Nanobody recognition of a helical surface on a PleD family response regulator

The target was a PleD family two-component response regulator from the Telluria group, and the sequence used may represent a single domain of it. The site was an almost entirely helical surface, with a nonpolar patch bordered by polar and charged side chains.

Target sequence: MFPALTNEILADMDRFQALVETQPDDPRCLAVVQALRQSAAAFEGWAGIADPALRKENQTLHAGLEAAVQICQSIRQPSV

Starting nanobody: QVQLVETGGGLVQPGGSLRLSCTASGFTFSDAALRWVRQAPGKGLEWLSGISAVIGIKTYADSVKGRFTISRDNAKNTLYLQMNSLQPDDTAVYFCAADVKYYDSNASDEKTRDYWGQGTQVTVSS

Computed backbone of the complex, before any changes:
């Protein structure tokens, strides 16, 4: 459950590469990144979780959200 | 134990469409980053599209964006590639691949291993 990933954010995420390529200055580009960062922050404390299954689940969510942030930022700022 | 199996290839006329499926087993599907790659006759491997683990951020090579759509269904352990507006230059063997995470107890670290399917032939010809 990711409260910051509203239906509008999810739709923009689904087409994020196209959104950036056609409308790179649109505020939705940054809004997607910020929503992913906010969502990732909810799972930063995974290493402190005692239950091994719950700890692994939170670690996986954190890693997936952080990876999503990096991919979206790479789409916005491709290297030469 | 890890297995990826592509299906859905075949012969199609130019302008046609195909949907490829890649069914996975032997790992936690939702935790894997997945991608489609093709190899045309006499050519090297060409990355086409990827979909990230967990969140599912989609990326496309310039050669296929606007024509191909990647998607995944974690409940069915299946990756898809919807291919539209196919042209003869799209003729190739199409592979799915997964970056599968595992814990290496010797290194006390999570590592990634790359697994590939056997491929499915797509032929675009009149």
């Amino acid at each position: 459950m990711f409260p910051a990933l509203t239906n509008e954010i999810l739709a923009d995420m689904d087409r994020f590469q196209a959104l950036v390529e056609t409308q790179p200055d649109d505020p939705r580009c940054l809004a997607v990144v910020q929503a992913l960062r906010q969502s990732a922050a909810a799972f930063e404390g995974w290493a402190g979780i005692a239950d091994p299954a719950l700890r692994k689940e939170n670690q996986t969510l954190h890693a997936g959200l952080e990876a999503a942030v990096q991919i979206c930022q790479s789409i916005r700022q491709p290297s030469v | 134990q890890v297995q990826l199996v592509e299906t859905g290839g075949g012969l199609v006329q130019p302008g046609g469409s195909l949907r490829l499926s890649c069914t996975a087993s032997g790992f936690t599907f939702s935790d894997a980053a997945l991608r489609w790659v093709r190899q045309a006759p006499g050519k090297g491997l060409e990355w086409l599209s990827g979909i990230s683990a967990v969140i599912g951020i989609k990326t496309y090579a310039d050669s296929v964006k606007g024509r191909f759509t990647i998607s995944r269904d974690n409940a069915k352990n299946t990756l898809y590639l919807q291919m539209n507006s196919l042209q003869p230059d799209d003729t190739a063997v199409y592979f799915c691949a997964a970056d599968v995470k595992y814990y290496d107890s010797n290194a006390s670290d999570e590592k990634t291993r790359d697994y590939w399917g056997q491929g499915t032939q797509v032929t675009v010809s009149s």

All structures and outcomes described here are predictions from a structural model, plausible but never checked by measurement. Residues are numbered sequentially along each chain, without an antibody numbering scheme.

The starting nanobody engaged the site mainly through CDR2. Its V54 lay against target G64, its I55 against target L65 and A68, its I57 among target M13, A68, I71 and C72, and its T59 against target I75. Binder K58 formed a salt bridge with target D14. In the framework, the backbone of Y60 hydrogen-bonded to target Q17, and K65 paired with target E21, which also lay near the like charge of binder D62. Each trial was made from, and compared with, the current lead, meaning the best design up to that point.

1. D31S + A53V came out far behind the starting design in the prediction. Binder D31 in CDR1 had only grazed target T60, and A53 in CDR2 had grazed target G64, yet the variant could not be placed reliably on the target. A branched valine may have crowded the approach to the helix, although the loss of the aspartate could also have contributed.

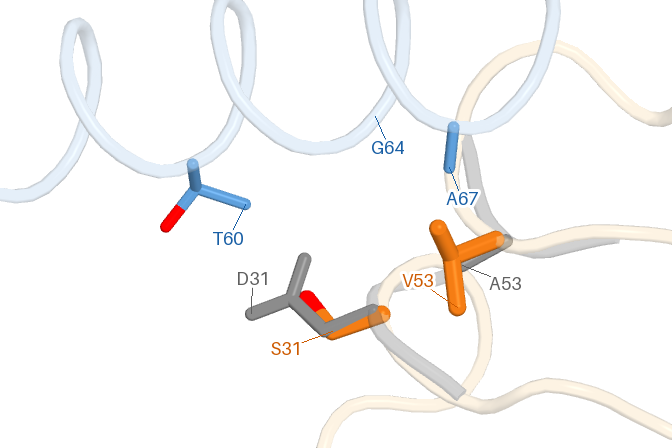
D31S + A53V is shown near target T60, G64 and A67, with old side chains in gray, new ones in orange and target residues in blue. In every panel, a dashed line is a polar contact in that particular model; the discussion ignores those that don't recur across predictions.

2. I57T + D109Y was predicted to be severely damaging. Binder I57 had filled the space among target M13, A68, I71 and C72, whereas D109 in CDR3 had no consistent partner. No dependable arrangement of the complex remained. Threonine keeps the branching of isoleucine but is smaller and brings a hydroxyl into nonpolar surroundings, a plausible cost that could not be separated from the effect of the tyrosine.

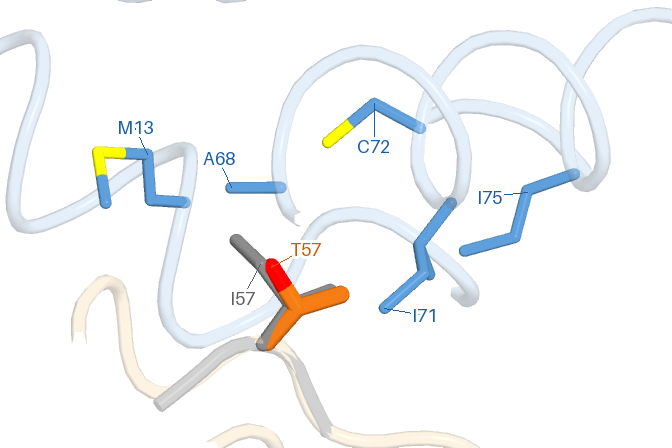
I57T is overlaid on the earlier complex beside target M13, A68, I71 and C72.

3. With V54Y + D109Y, the prediction fell far behind the current lead. Binder V54 had rested on target G64, and the variant had no well-defined position on the site. Glycine leaves a shallow hollow on a helix, which may accept valine more readily than a large aromatic ring. The accompanying D109Y left the attribution uncertain.

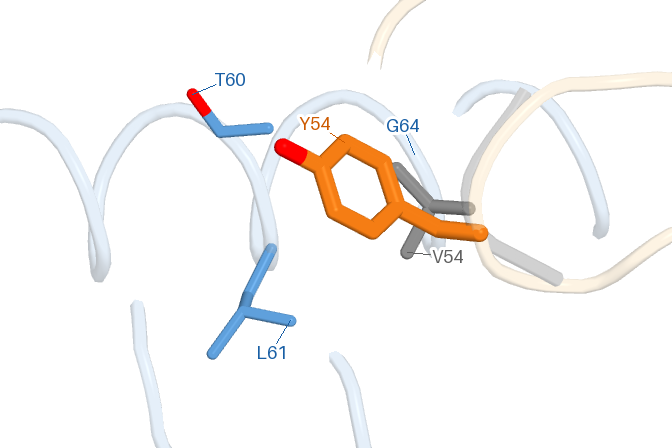
V54Y is overlaid on the earlier complex near target T60, L61 and G64.

4. A53G + A107G was predicted to be highly advantageous, and both substitutions were carried forward in the current lead. Binder G53 only skimmed target G64, as the alanine had. In CDR3, A107 had made no lasting contact, but G107 formed a backbone hydrogen bond to target Q59, and binder Y103 settled against the same glutamine. Glycine removes a methyl group and permits backbone angles that alanine disfavors, so either loop may have fitted the helices more easily. The new contacts arose in CDR3, but neither substitution was tested alone.

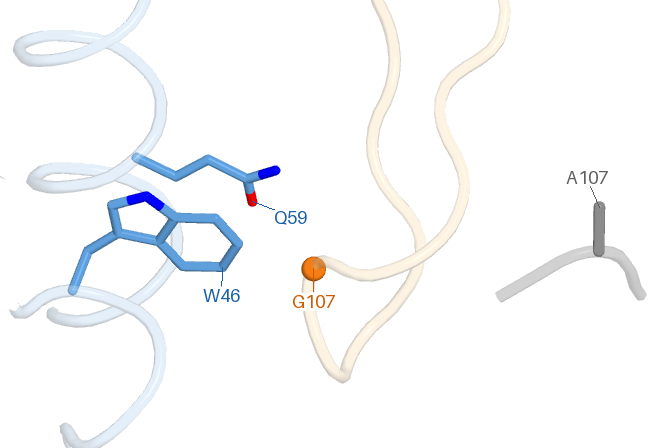
A107G is shown near target W46 and Q59, with the earlier binder overlaid on the new complex.

5. I55M + S105T came out far behind this new lead in the prediction. Binder I55 had lain against target L65 and A68, while S105 in CDR3 had just reached target R55. The variant found no convincing placement. Methionine is nonpolar but longer and more flexible than isoleucine, so it may have fitted less snugly. The added branch at position 105 might also have disturbed CDR3.

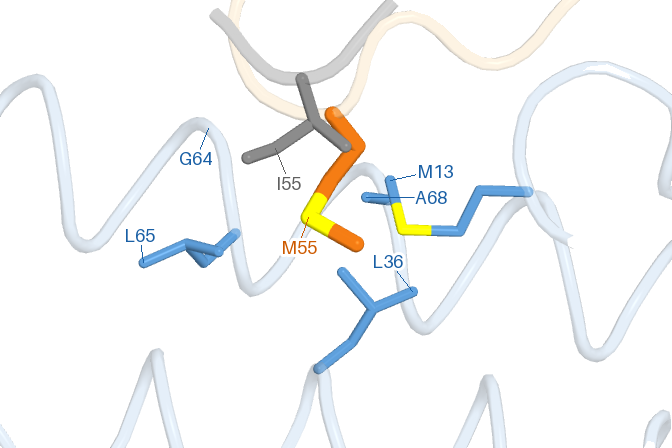
I55M is superimposed on the earlier complex among target M13, L36, L65 and A68.

6. S52P alone was predicted to be very damaging. Binder S52 in CDR2 had made only glancing contact with target I71, but with proline the geometry of the complex became uncertain. So slight a contact hardly explained the result. Proline restricts the backbone and lacks both the amide hydrogen and the hydroxyl of serine, and it may have distorted the loop that presents V54, I55 and I57.

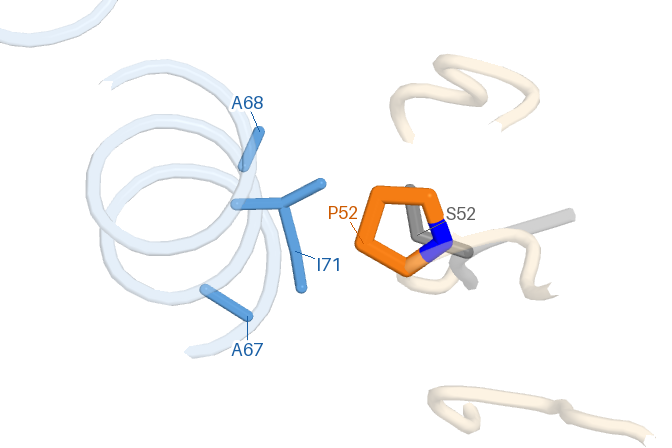
S52P is shown beside target A67, A68 and I71.

7. V54A put the design far behind the current lead in the prediction. The valine had covered target G64, and the alanine variant could not be positioned with confidence. Because glycine offers no side chain, the binder must supply the bulk at this contact, and a lone methyl group was probably too little.

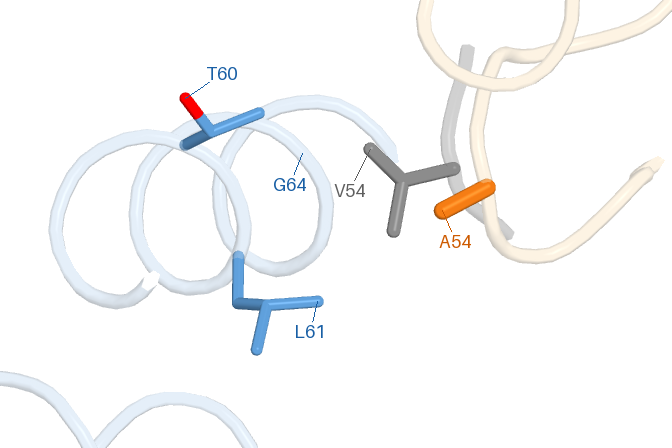
V54A is shown facing target T60, L61 and G64.

8. The prediction for I55L was strongly damaging. The isoleucine's fit against target L65 and A68 gave way to a poorly defined complex. Leucine has the same size and similar hydrophobicity but branches one carbon farther from the backbone, which suggested that this position depended on side-chain shape.

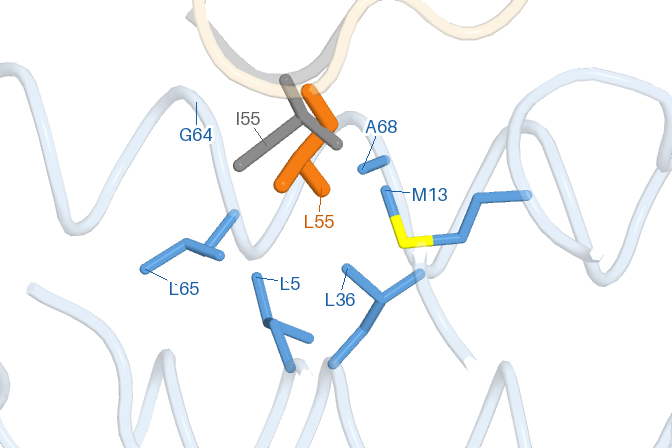
I55L is overlaid on the earlier complex near target L5, M13, L36, L65 and A68.

9. S52F was predicted to be severely damaging. Where the binder's serine had lightly brushed target I71, phenylalanine left no reliable placement. The ring probably lacked room, either against the helix or within CDR2, despite the nonpolar character of the nearby target surface.

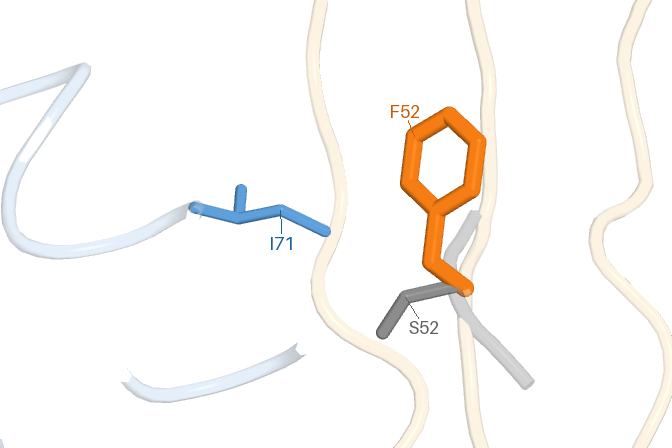
S52F is superimposed on the earlier complex next to target I71.

10. I57L + K58Y fell far behind in the prediction. Binder I57 had contacted target M13, A68, I71 and C72, and binder K58 had paired with target D14. The variant's contacts could not be assigned with confidence. Tyrosine cannot replace the positive charge of lysine, and leucine alters the nonpolar fit, so either or both could have been responsible.

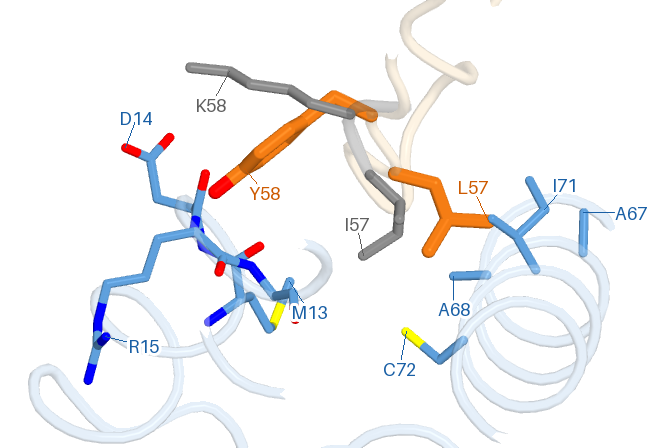
I57L + K58Y is overlaid on the earlier complex beside target M13, D14, A68, I71 and C72.

11. For I55F + Y103T, the predicted damage was large. The pair altered both the CDR2 contact with target L65 and A68 and the CDR3 contact with target Q59, and no credible arrangement emerged. Phenylalanine may have been too bulky for the first and threonine too short for the second, but their shares were unresolved.

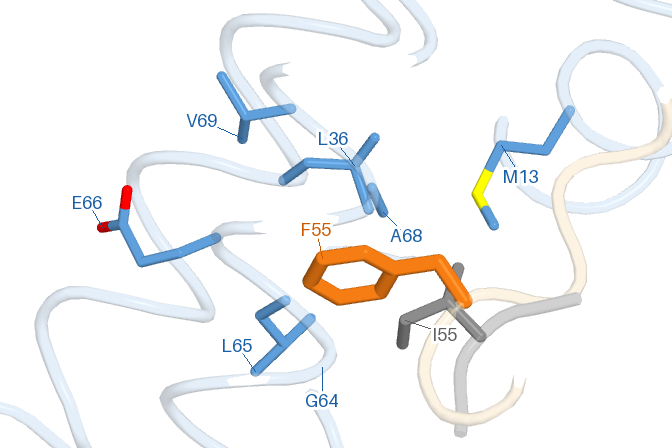
I55F is superimposed on the earlier complex among target M13, L36, L65 and A68.

12. I55W + T59S came out far behind the current lead in the prediction. Binder I55 had met target L65 and A68, and binder T59 had met target I75, whereas the variant had no settled position. Tryptophan probably overfilled a space in which even leucine had fared poorly. Serine also lacks the methyl group that threonine could offer to I75, a possible second cost.

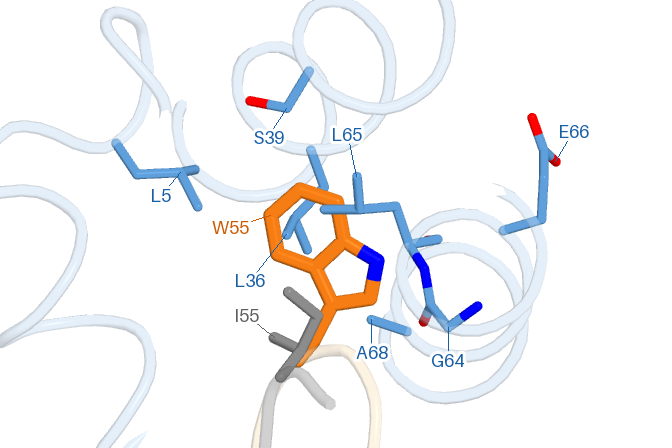
I55W is overlaid on the earlier complex near target L5, L36, L65 and A68.

13. I57L, this time alone, was predicted to be highly damaging. Binder L57 still touched target A68, I71 and C72 but lost target M13, which binder I55 contacted instead. Isoleucine apparently bridged the neighboring helices in a way that this rearrangement did not replace. The leucine was therefore enough to account for a loss like that in trial 10, leaving the effect of K58Y unknown.

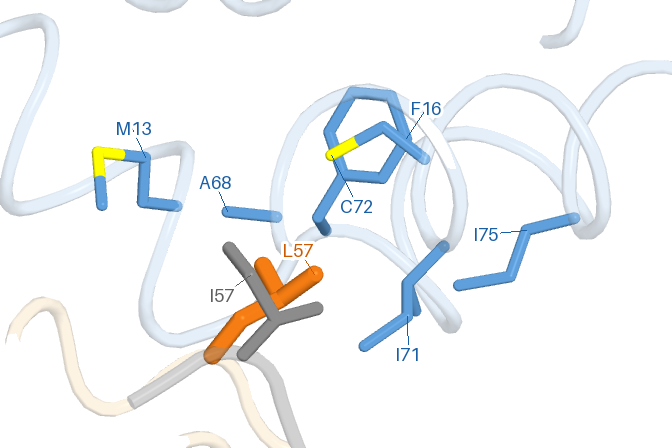
I57L is shown among target M13, A68, I71 and C72.

14. N106S was predicted to be tolerated, coming out about level, and the current lead kept its asparagine. Binder N106 in CDR3 had made a backbone hydrogen bond with target R55, while S106 had no persistent contact. That bond seemed to contribute little, perhaps because water could satisfy the same polar groups.

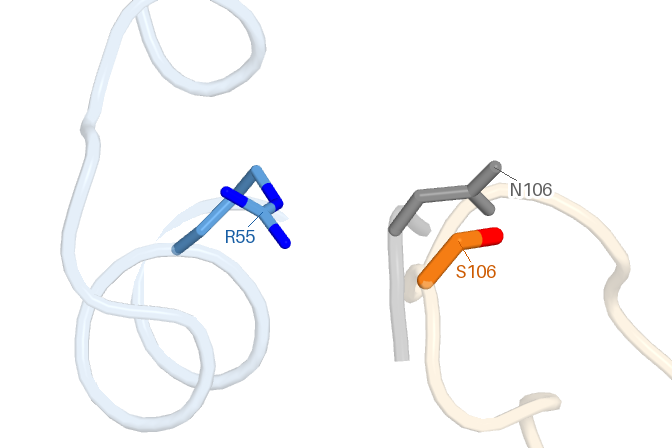
N106S is shown next to target R55.

15. S52R left the design far behind in the prediction. The serine's marginal contact with target I71 was replaced by an uncertain placement of the whole binder. Arginine would bring both bulk and charge toward a nonpolar surface. Together with the proline and phenylalanine results, this suggested that position 52 needed a small residue that left the loop's backbone undisturbed.

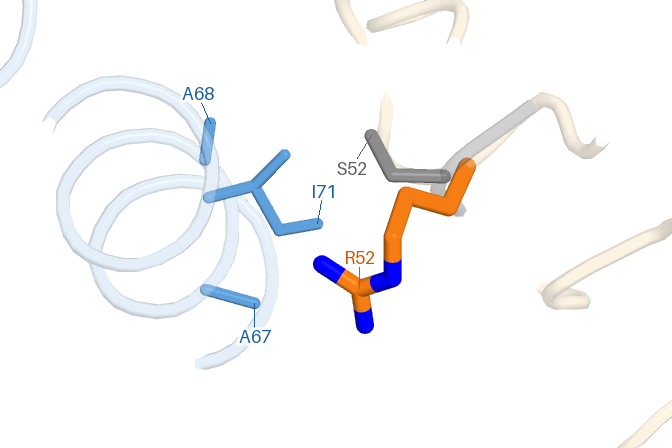
S52R is overlaid on the earlier complex beside target A67, A68 and I71.

16. D109F was predicted to be advantageous and became part of the current lead. Binder D109 had lacked a regular partner, but F109 made a backbone hydrogen bond to target Q59, while the bond from binder G107 to that residue disappeared. Binder Y103 gained contact with target K56 and a hydrogen bond to target T60, and binder S108 hydrogen-bonded to target R55. Since the phenyl ring itself showed no packing against the target, the benefit probably came from a resettling of CDR3, through the added ring or the removed charge. The result also hinted that the CDR2 substitutions mattered more than D109Y in trials 2 and 3, although tyrosine was never tested alone.

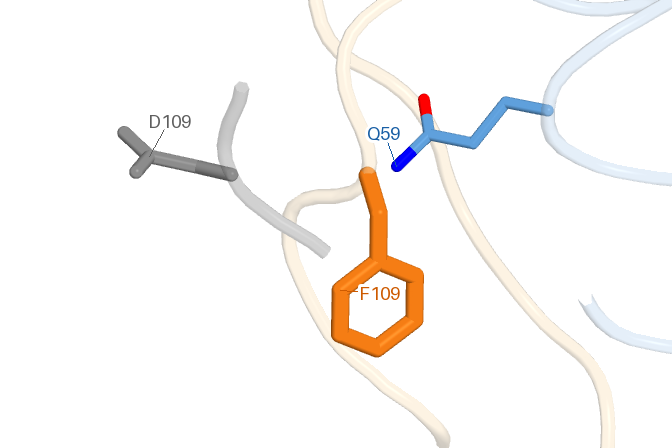
D109F is shown near target Q59, with the earlier binder overlaid on the new complex.

17. Y103F came out roughly even with the current lead in the prediction and was not adopted. Binder F103 kept the contacts with target K56 and Q59 but, lacking a hydroxyl, lost the hydrogen bond to target T60. The useful feature thus appeared to be the ring, which can lie against the methylene groups of lysine and glutamine.

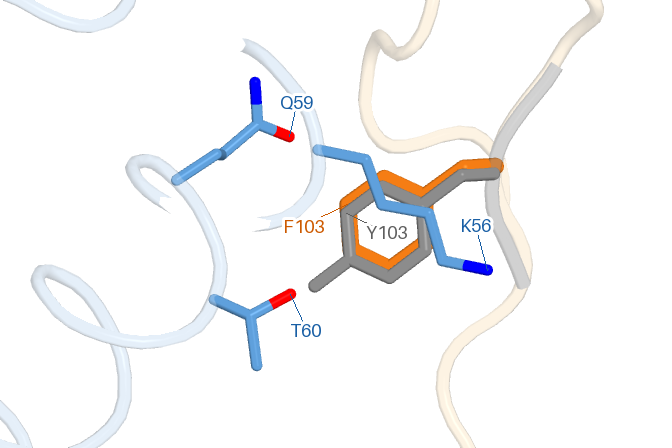
Y103F is shown against target K56, Q59 and T60.

The best design overall carried A53G + A107G + D109F. It came out far ahead of the starting nanobody in the prediction, with a confidently modelled interface that retained the CDR2 packing, added the CDR3 contacts and placed binder D31 against target T60.

Final nanobody: QVQLVETGGGLVQPGGSLRLSCTASGFTFSDAALRWVRQAPGKGLEWLSGISGVIGIKTYADSVKGRFTISRDNAKNTLYLQMNSLQPDDTAVYFCAADVKYYDSNGSFEKTRDYWGQGTQVTVSS

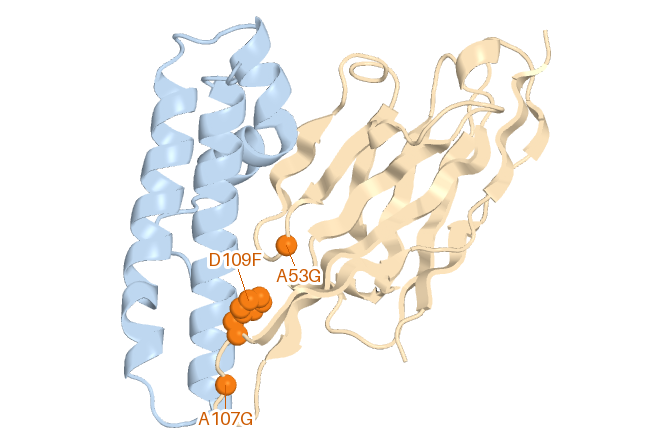
The whole final complex is shown with the target in pale blue, the binder in pale orange and the side chains that differ from the start as orange spheres.

Against this target, the predictions favored a closely fitted nonpolar CDR2: valine at 54 over target G64, isoleucine at 55 against target L65 and A68, and isoleucine at 57 spanning target M13, A68, I71 and C72. Around this core, binder T59 met target I75, K58 and K65 paired with target D14 and E21, and the Y60 backbone bonded to target Q17, though none of these was tested singly. In CDR3, the predictions favored phenylalanine at 109 and accepted either tyrosine or phenylalanine at 103 against target K56 and Q59. Glycines at 53 and 107 were favored as a pair, while the hydrogen bonds from binder N106 and the Y103 hydroxyl appeared dispensable. The substitutions to avoid, on these predictions, were proline or bulky residues at 52, alanine at 54, and even the conservative exchange of isoleucine for leucine at 55 or 57. Aromatic rings at 54 or 55, methionine at 55 and threonine at 57 were also suspect, although they were seen only in combination with other substitutions.